The target was a Rap1a immunity protein domain-containing protein from Lysobacter.

Target sequence: MKHRTAFLLLSVLLAGAAQAYEPTDAELDDWMNYMRSVGIPSTVKICGPLMNNEAGFTVAAEAWSVANQASVERGHALAQANPPKGKPLEEYTAALVQDFEAKLAAKPADEQARICTSYLKLLEQRTKPQ

Starting nanobody, numbered sequentially along the chain: EVQVVESGGGLVQPGGSLRLSCAASGFSFDSSIYIIGWYRQAPGNQHERVAIIDDDGNANYPDSVKGRFTISRDNAKNTGYLQMNSLKSEDTAVYYCATIIRLYGGRFERYWGQGTQVTVSS

The two are predicted to dock like this:
Amino acid sequence: MKHRTAFLLLSVLLAGAAQAYEPTDAELDDWMNYMRSVGIPSTVKICGPLMNNEAGFTVAAEAWSVANQASVERGHALAQANPPKGKPLEEYTAALVQDFEAKLAAKPADEQARICTSYLKLLEQRTKPQ
Amino acid sequence: EVQVVESGGGLVQPGGSLRLSCAASGFSFDSSIYIIGWYRQAPGNQHERVAIIDDDGNANYPDSVKGRFTISRDNAKNTGYLQMNSLKSEDTAVYYCATIIRLYGGRFERYWGQGTQVTVSS
């Protein structure tokens, strides 16, 4: 017998199947932080040397990760329970990183610098207001 | 710079209808709207989310508006809509659109509009 029990449990955190997937804003914030955490290692690896600021990117990434560790862990659990687009989560996140790396590599140097500067600014933010 | 602008607010009698629009613009490259949410705030109250829709078109509503409000989106125009039917005086509020935009590198960022007033009054 398979079907919901209605409750709310709330939330059946299941994406995609036309079911009552109702993330709260706090859950969306956690989910967004998990996705940001997926991109951070690639961003440090690429933008640090490109901006001649490896230490700045490393320090900002570490500070961001410490400040957001609990949010990232909750967001990871949500993403595992509700895989985007019905894909295994690892496939979805690997594709995000690969797409970012390919698109950044294709940009002119001044655009690469603007993108990396924007990403450093994001890492330096510790909490986003709602 | 990403900008989000609401429109379509106004004065309406109880039982009436309004359609709000939420237009997003200013995307810098390979970015897209992931989620559109509509929120409202009456004076002295906290924000209440009244509709949310993901990029596959799955929508959700709180009980206070379910059956009366419908969110939709037109991805080609980067625009979301809130159809509000059977309006009641307690629906009077400033209505805000917020969009979550998928950017590069795992960045998902929320952007808020400035709000549009909806007043339901005899």

All structures and effects described here came from computed predictions of the interface, not from measurements.

The first variant combined G105S and R110F in the binder's CDR3 loop. Gly105 had only grazed the target's Met35, Gly39, Phe100 and Tyr119, while Arg110 had formed a salt bridge with its Asp29. The variant scored far below the starting nanobody, which remained the working design. No reliable binding arrangement emerged. Losing the charge pair was a plausible cause, but the two edits could not be separated.

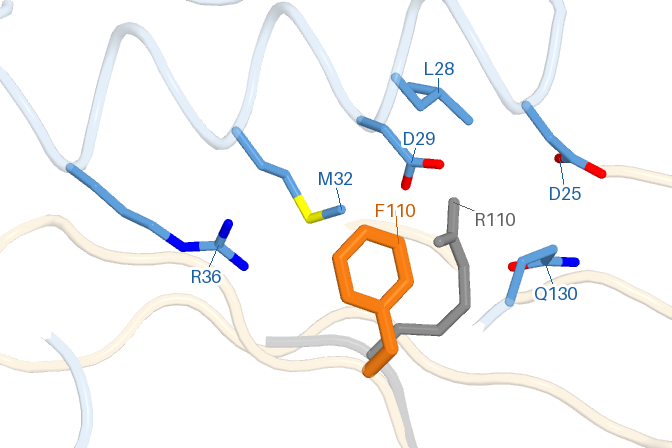
R110F overlaid on the earlier pose near target Asp25, Asp29 and Met32, with the old side chain gray, the new one orange and target residues blue. Throughout, dashed lines are the polar contacts of just the one model drawn; the discussion ignores those that don't recur across predictions.

The next variant carried R110Y alone, again replacing the binder's partner for target Asp29. Predicted affinity was much lower, and the nanobody could not be placed with confidence. Tyrosine can donate a hydrogen bond but has no positive charge, which suggested that this acidic part of the target called for a basic side chain.

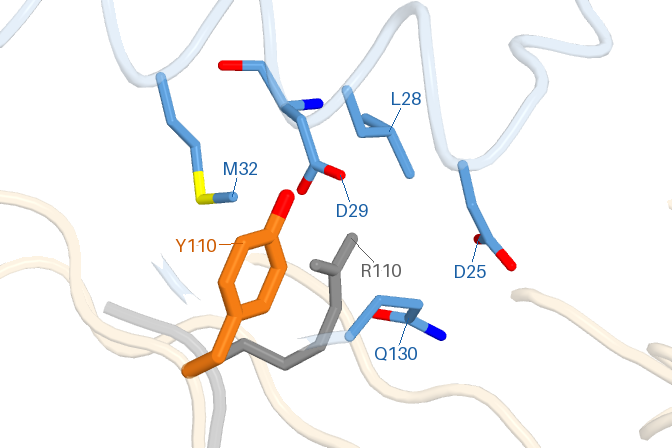
R110Y overlaid on the earlier pose, beside target Asp25, Leu28, Asp29 and Met32.

G105F put an aromatic ring where the binder's glycine had lightly touched target Met35, Gly39, Phe100 and Tyr119. It ranked far worse than the working design. The ring packed against those residues and Val97, but the nanobody shifted. Binder Gly106 and Phe108 lost their backbone hydrogen bonds to target Arg36, and binder Arg107 left target Leu122. Making room for the ring apparently cost more than its packing returned.

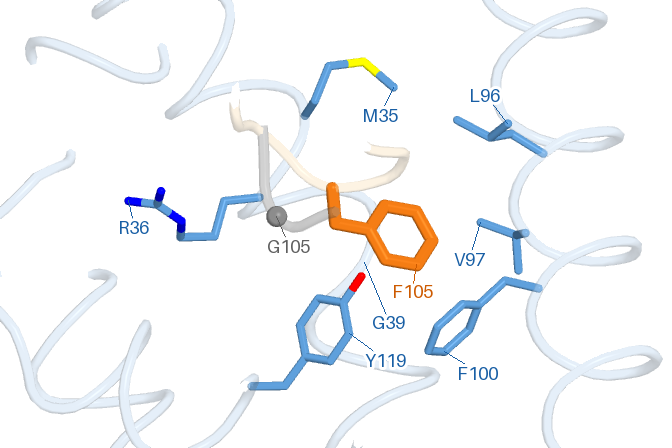
G105F among target Met35, Gly39, Val97, Phe100 and Tyr119, with the old binder overlaid on the new pose.

Another variant paired Y34L with G105S. In CDR1, Tyr34 had rested against target Trp31, while Gly105 had lain near target Phe100 and Tyr119. The pair was predicted to destabilize the complex greatly. Leu34 made no lasting contact. Ser105 formed hydrogen bonds with target Asp99, Tyr119 and the Phe100 backbone, yet the backbone bond between binder Gly106 and target Arg36 disappeared again. A side chain at position 105 may have disturbed the loop, although the lost Trp31 contact could also have contributed.

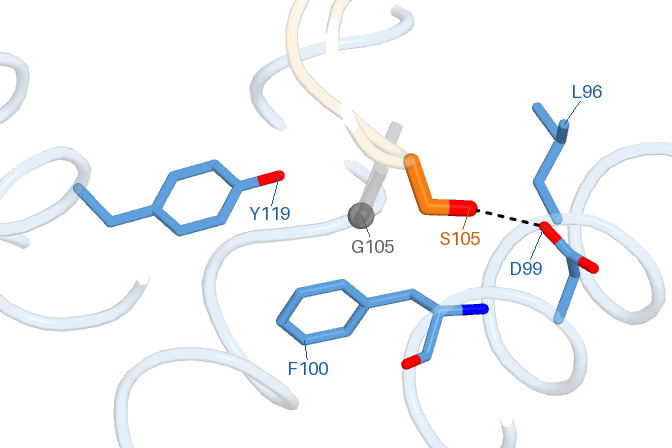
G105S with target Leu96, Asp99, Phe100 and Tyr119.

N58F and G106S were then tried together. Asn58, in CDR2, had no persistent target contact, and Gly106 had shared a backbone hydrogen bond with target Arg36. This variant scored above the start and became the working design. Ser106 kept that bond, added hydrogen bonds to the backbone of target Met35 and Gly39, and packed against Met35 and Leu96. Binder Arg102 also gained a salt bridge to target Asp99. Since Phe58 found no steady partner, the serine seemed the likelier contributor, though it was not tested alone.

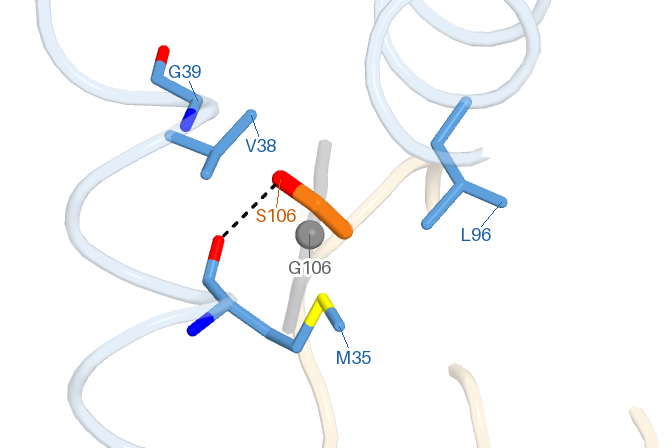
G106S with target Met35, Val38, Gly39 and Leu96.

On that background, Y34W enlarged the binder ring that lay against target Trp31, and R110Y replaced the arginine that paired with target Asp29 and touched Met32. Predicted affinity fell sharply. The prediction gave no dependable pose, but the result was consistent with the damage done by R110Y alone, so it said little about tryptophan at position 34.

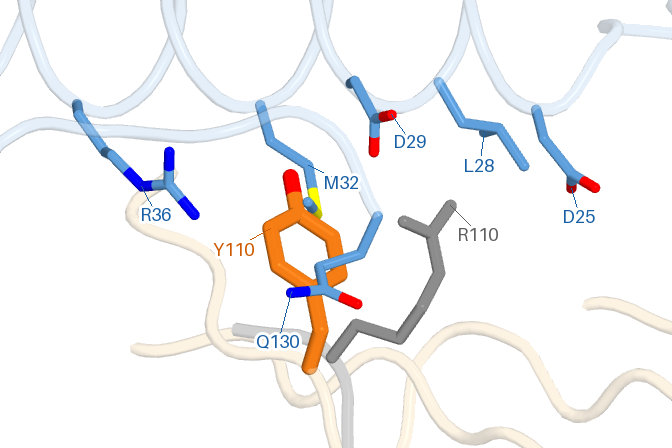
R110Y overlaid on the earlier pose, near target Asp25, Asp29, Met32 and Arg36.

F108G and E109M changed neighboring CDR3 residues. Phe108 had nestled against target Trp31, Met32, Met35 and Leu96, with its backbone bonded to Arg36, and Glu109 had formed a salt bridge with that same arginine. The variant ranked far worse, and its position on the target was uncertain. Removing both a hydrophobic anchor and a charge pair probably left the loop poorly supported.

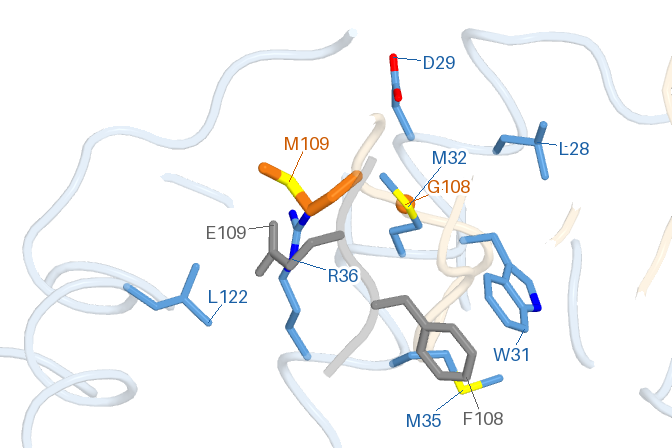
F108G and E109M overlaid on the earlier pose, with target Trp31, Met32, Met35 and Arg36.

D30Q neutralized a CDR1 aspartate that had formed a salt bridge with target Lys107. Predicted affinity was essentially unchanged, and the edit was not kept. Gln30 leaned on target Lys103 instead. Salt bridges near an interface's edge compete with water and often contribute little, which may have been the case here.

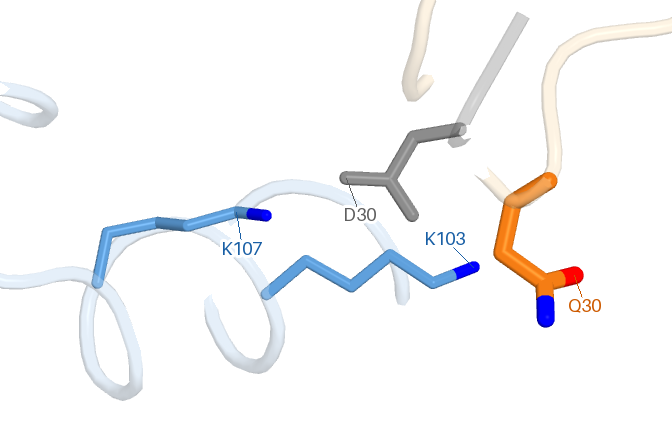
D30Q with target Lys103 and Lys107.

N60F replaced a CDR2 asparagine that had packed against target Glu22. The edit was predicted to stabilize the complex and joined the working design. Phe60 lay along target Ala20, Tyr21 and Glu22, and its broad ring probably covered this loop more effectively than the small amide had.

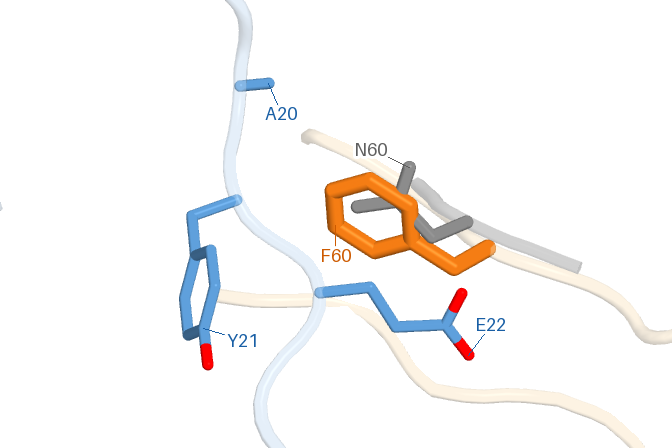
N60F with target Ala20, Tyr21 and Glu22.

The next variant combined the reversion F58N with R107W. Binder Phe58 had by then settled against target Ala20, while Arg107 had hydrogen-bonded to target Ser118 and touched Leu122. The variant ranked better, and both edits were carried forward. Asn58 maintained the Ala20 contact. Trp107 fitted among target Arg36, Ile40, Trp64, Tyr119, Leu122, Leu123 and Arg126, and binder Tyr104 and Glu109 gained packing nearby. Filling this largely hydrophobic pocket with an indole was the likeliest explanation, although the reversion's share was unknown.

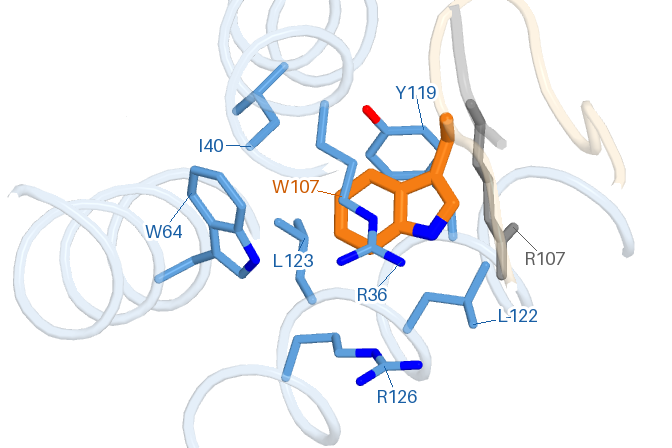
R107W with target Arg36, Ile40, Trp64, Tyr119, Leu122, Leu123 and Arg126.

Y34R and S106T altered the binder tyrosine beside target Trp31 and the serine bonded to the backbone of target Met35 and Gly39. The variant scored about level with the working design, which was retained. Arg34 still lay against Trp31, and Thr106 reproduced the serine's contacts, though binder Phe108 lost touch with target Leu96. Each replacement seemed to preserve the useful feature: a long side chain for packing at 34 and a hydroxyl at 106.

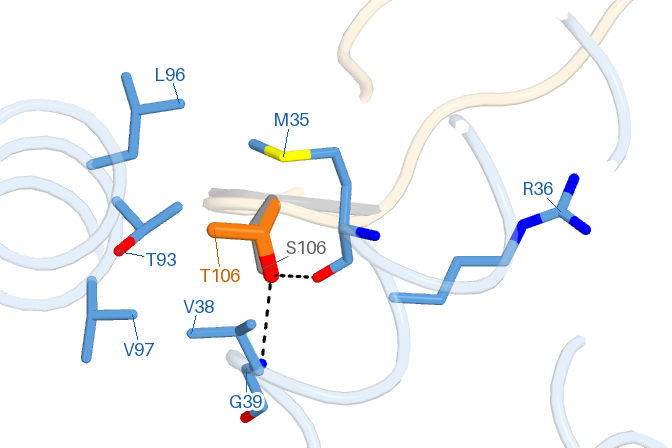
S106T with target Met35, Arg36, Gly39 and Leu96.

I52P was tested with Y104R. Binder Ile52 had only brushed target Leu28, whereas Tyr104 had packed against target Phe100, Ile115, Ser118, Tyr119 and Leu122 and hydrogen-bonded to Ser118. Predicted affinity was lower. Arg104 kept the hydrogen bond but lost the packing on Ile115 and Leu122. Pro52 scarcely reached target Glu22, and binder Asn58 and Phe60 withdrew from target Ala20. A charge on a hydrophobic surface, a proline distorting CDR2, or both could have been responsible.

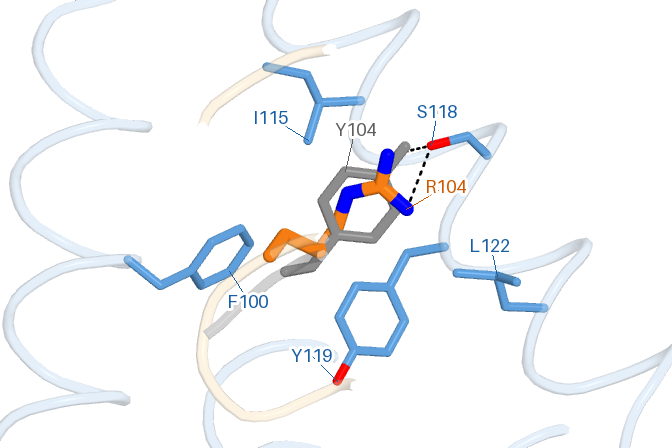
Y104R with target Phe100, Ile115, Ser118, Tyr119 and Leu122.

F60G and S106I replaced the binder ring lying along target Ala20 to Glu22 and the hydroxyl bonded to target Met35 and Gly39. Together they were predicted to destabilize the complex. Gly60 made only glancing contact with Glu22. Ile106 packed against target Gly39, Leu96, Val97, Phe100 and Tyr119 but made none of the serine's hydrogen bonds. The new hydrophobic contacts apparently did not offset the combined losses.

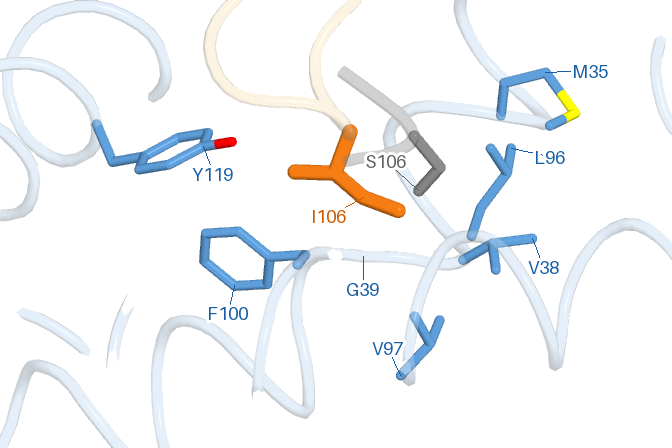
S106I with target Met35, Gly39, Leu96, Val97, Phe100 and Tyr119.

S106I was also paired with F108V, changing the same serine and the binder ring seated against target Trp31, Met32, Met35 and Leu96. This variant scored below the working design. Ile106 again traded hydrogen bonds for packing, and Val108 kept its backbone bond to target Arg36 but packed only against Met32. Both isoleucine variants thus pointed to a role for the hydroxyl, although each had also lost an aromatic ring.

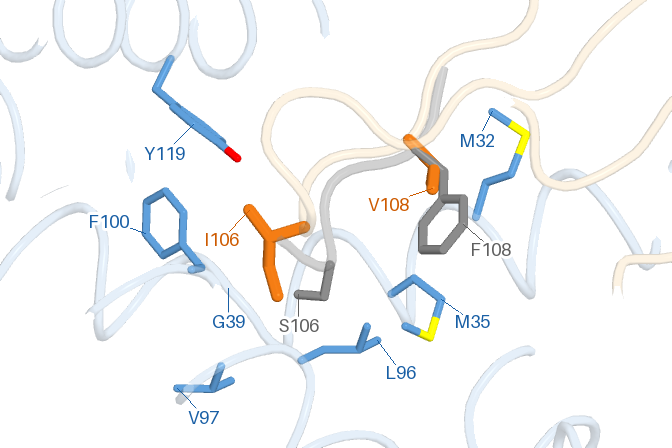
S106I and F108V with target Met32, Met35, Gly39, Leu96 and Phe100.

In CDR2, D55Y and N58V replaced an aspartate paired with target Lys85 and an asparagine resting on target Ala20. The ranking hardly moved, and neither edit was adopted. Tyr55 had no consistent partner, and Val58 only skimmed Ala20, suggesting that the original contacts had added little.

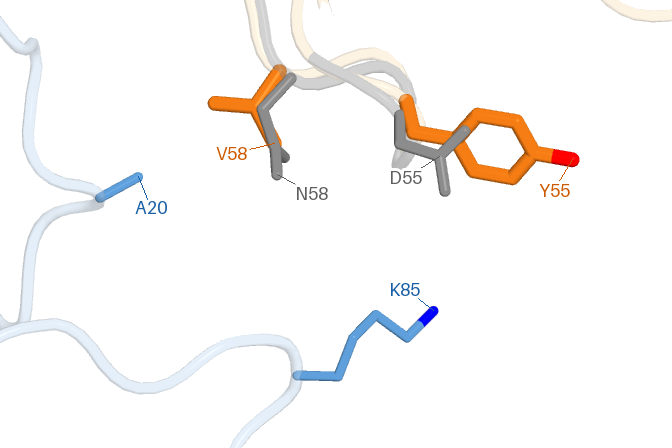
D55Y and N58V with target Ala20 and Lys85.

F29P and Y104M exchanged two binder aromatics. Phe29 had touched target Phe100, Lys103, Lys107 and Ile115, and Tyr104 had covered the adjoining surface, including Phe100, Ser118 and Leu122. Predicted affinity stayed about the same, and the working design was left as it was. Pro29 made no stable contact. Met104 packed against target Phe100, Lys103 and Leu104, with a backbone hydrogen bond to Tyr119, and the backbone of binder Gly105 gained one to target Asp99. These rearrangements may have compensated, but the contacts did not clearly explain the tolerance.

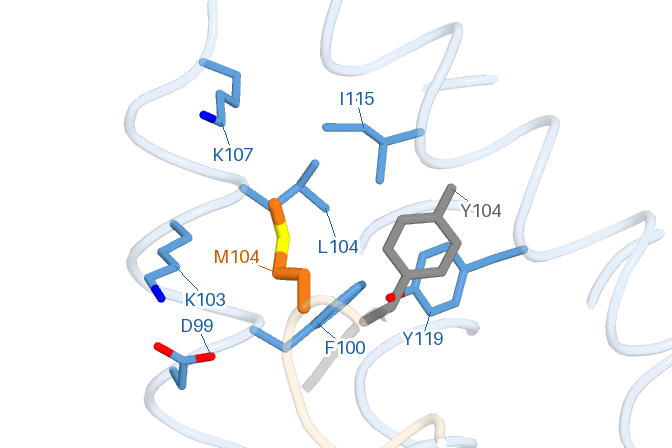
Y104M with target Asp99, Phe100, Lys103, Leu104 and Tyr119.

The best design overall carried N60F, G106S and R107W, with position 58 restored to asparagine. It ranked far better than the start, and its interface was predicted with confidence.

Final sequence: EVQVVESGGGLVQPGGSLRLSCAASGFSFDSSIYIIGWYRQAPGNQHERVAIIDDDGNAFYPDSVKGRFTISRDNAKNTGYLQMNSLKSEDTAVYYCATIIRLYGSWFERYWGQGTQVTVSS

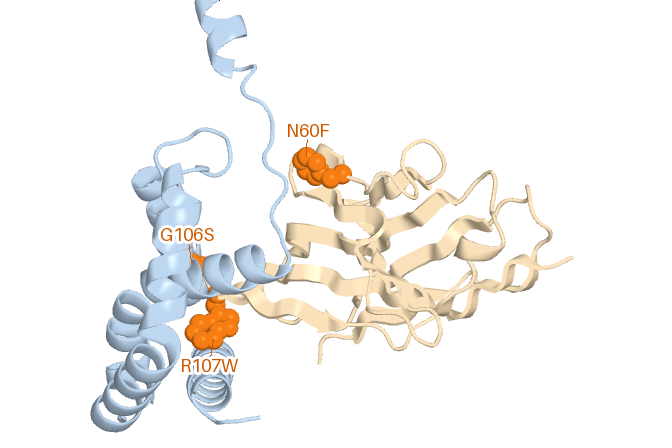
The whole final complex, with the target pale blue, the binder pale orange and the side chains from N60F, G106S and R107W as orange spheres.

Against this target, the predictions favored a CDR3 that combined aromatic packing with hydrogen bonds to the target backbone. Binder Trp107 occupied the pocket around target Ile40, Trp64 and Leu123, and binder Phe108 covered target Trp31, Met32 and Met35. A small hydroxyl side chain, serine or threonine, suited binder position 106, with glycine before it. Outside CDR3, phenylalanine was favored at binder position 60, against the target loop from Ala20 to Glu22.

Complementary charges surrounded this core. The evidence was strongest for binder Arg110 opposite target Asp29. Binder Glu109 paired with target Arg36 and Arg126, and the untested framework residues Tyr39 and Arg49 engaged target Asp25. Binder positions 29, 30, 34, 55, 58 and 104 each tolerated at least one replacement. The predictions argued against an aromatic ring at 105 or 110 and, less directly, against isoleucine at 106, small residues at 60 or 108, and Pro52 combined with Arg104. Added contacts did not pay in any variant that gave up the loop's backbone hydrogen bonding to target Arg36.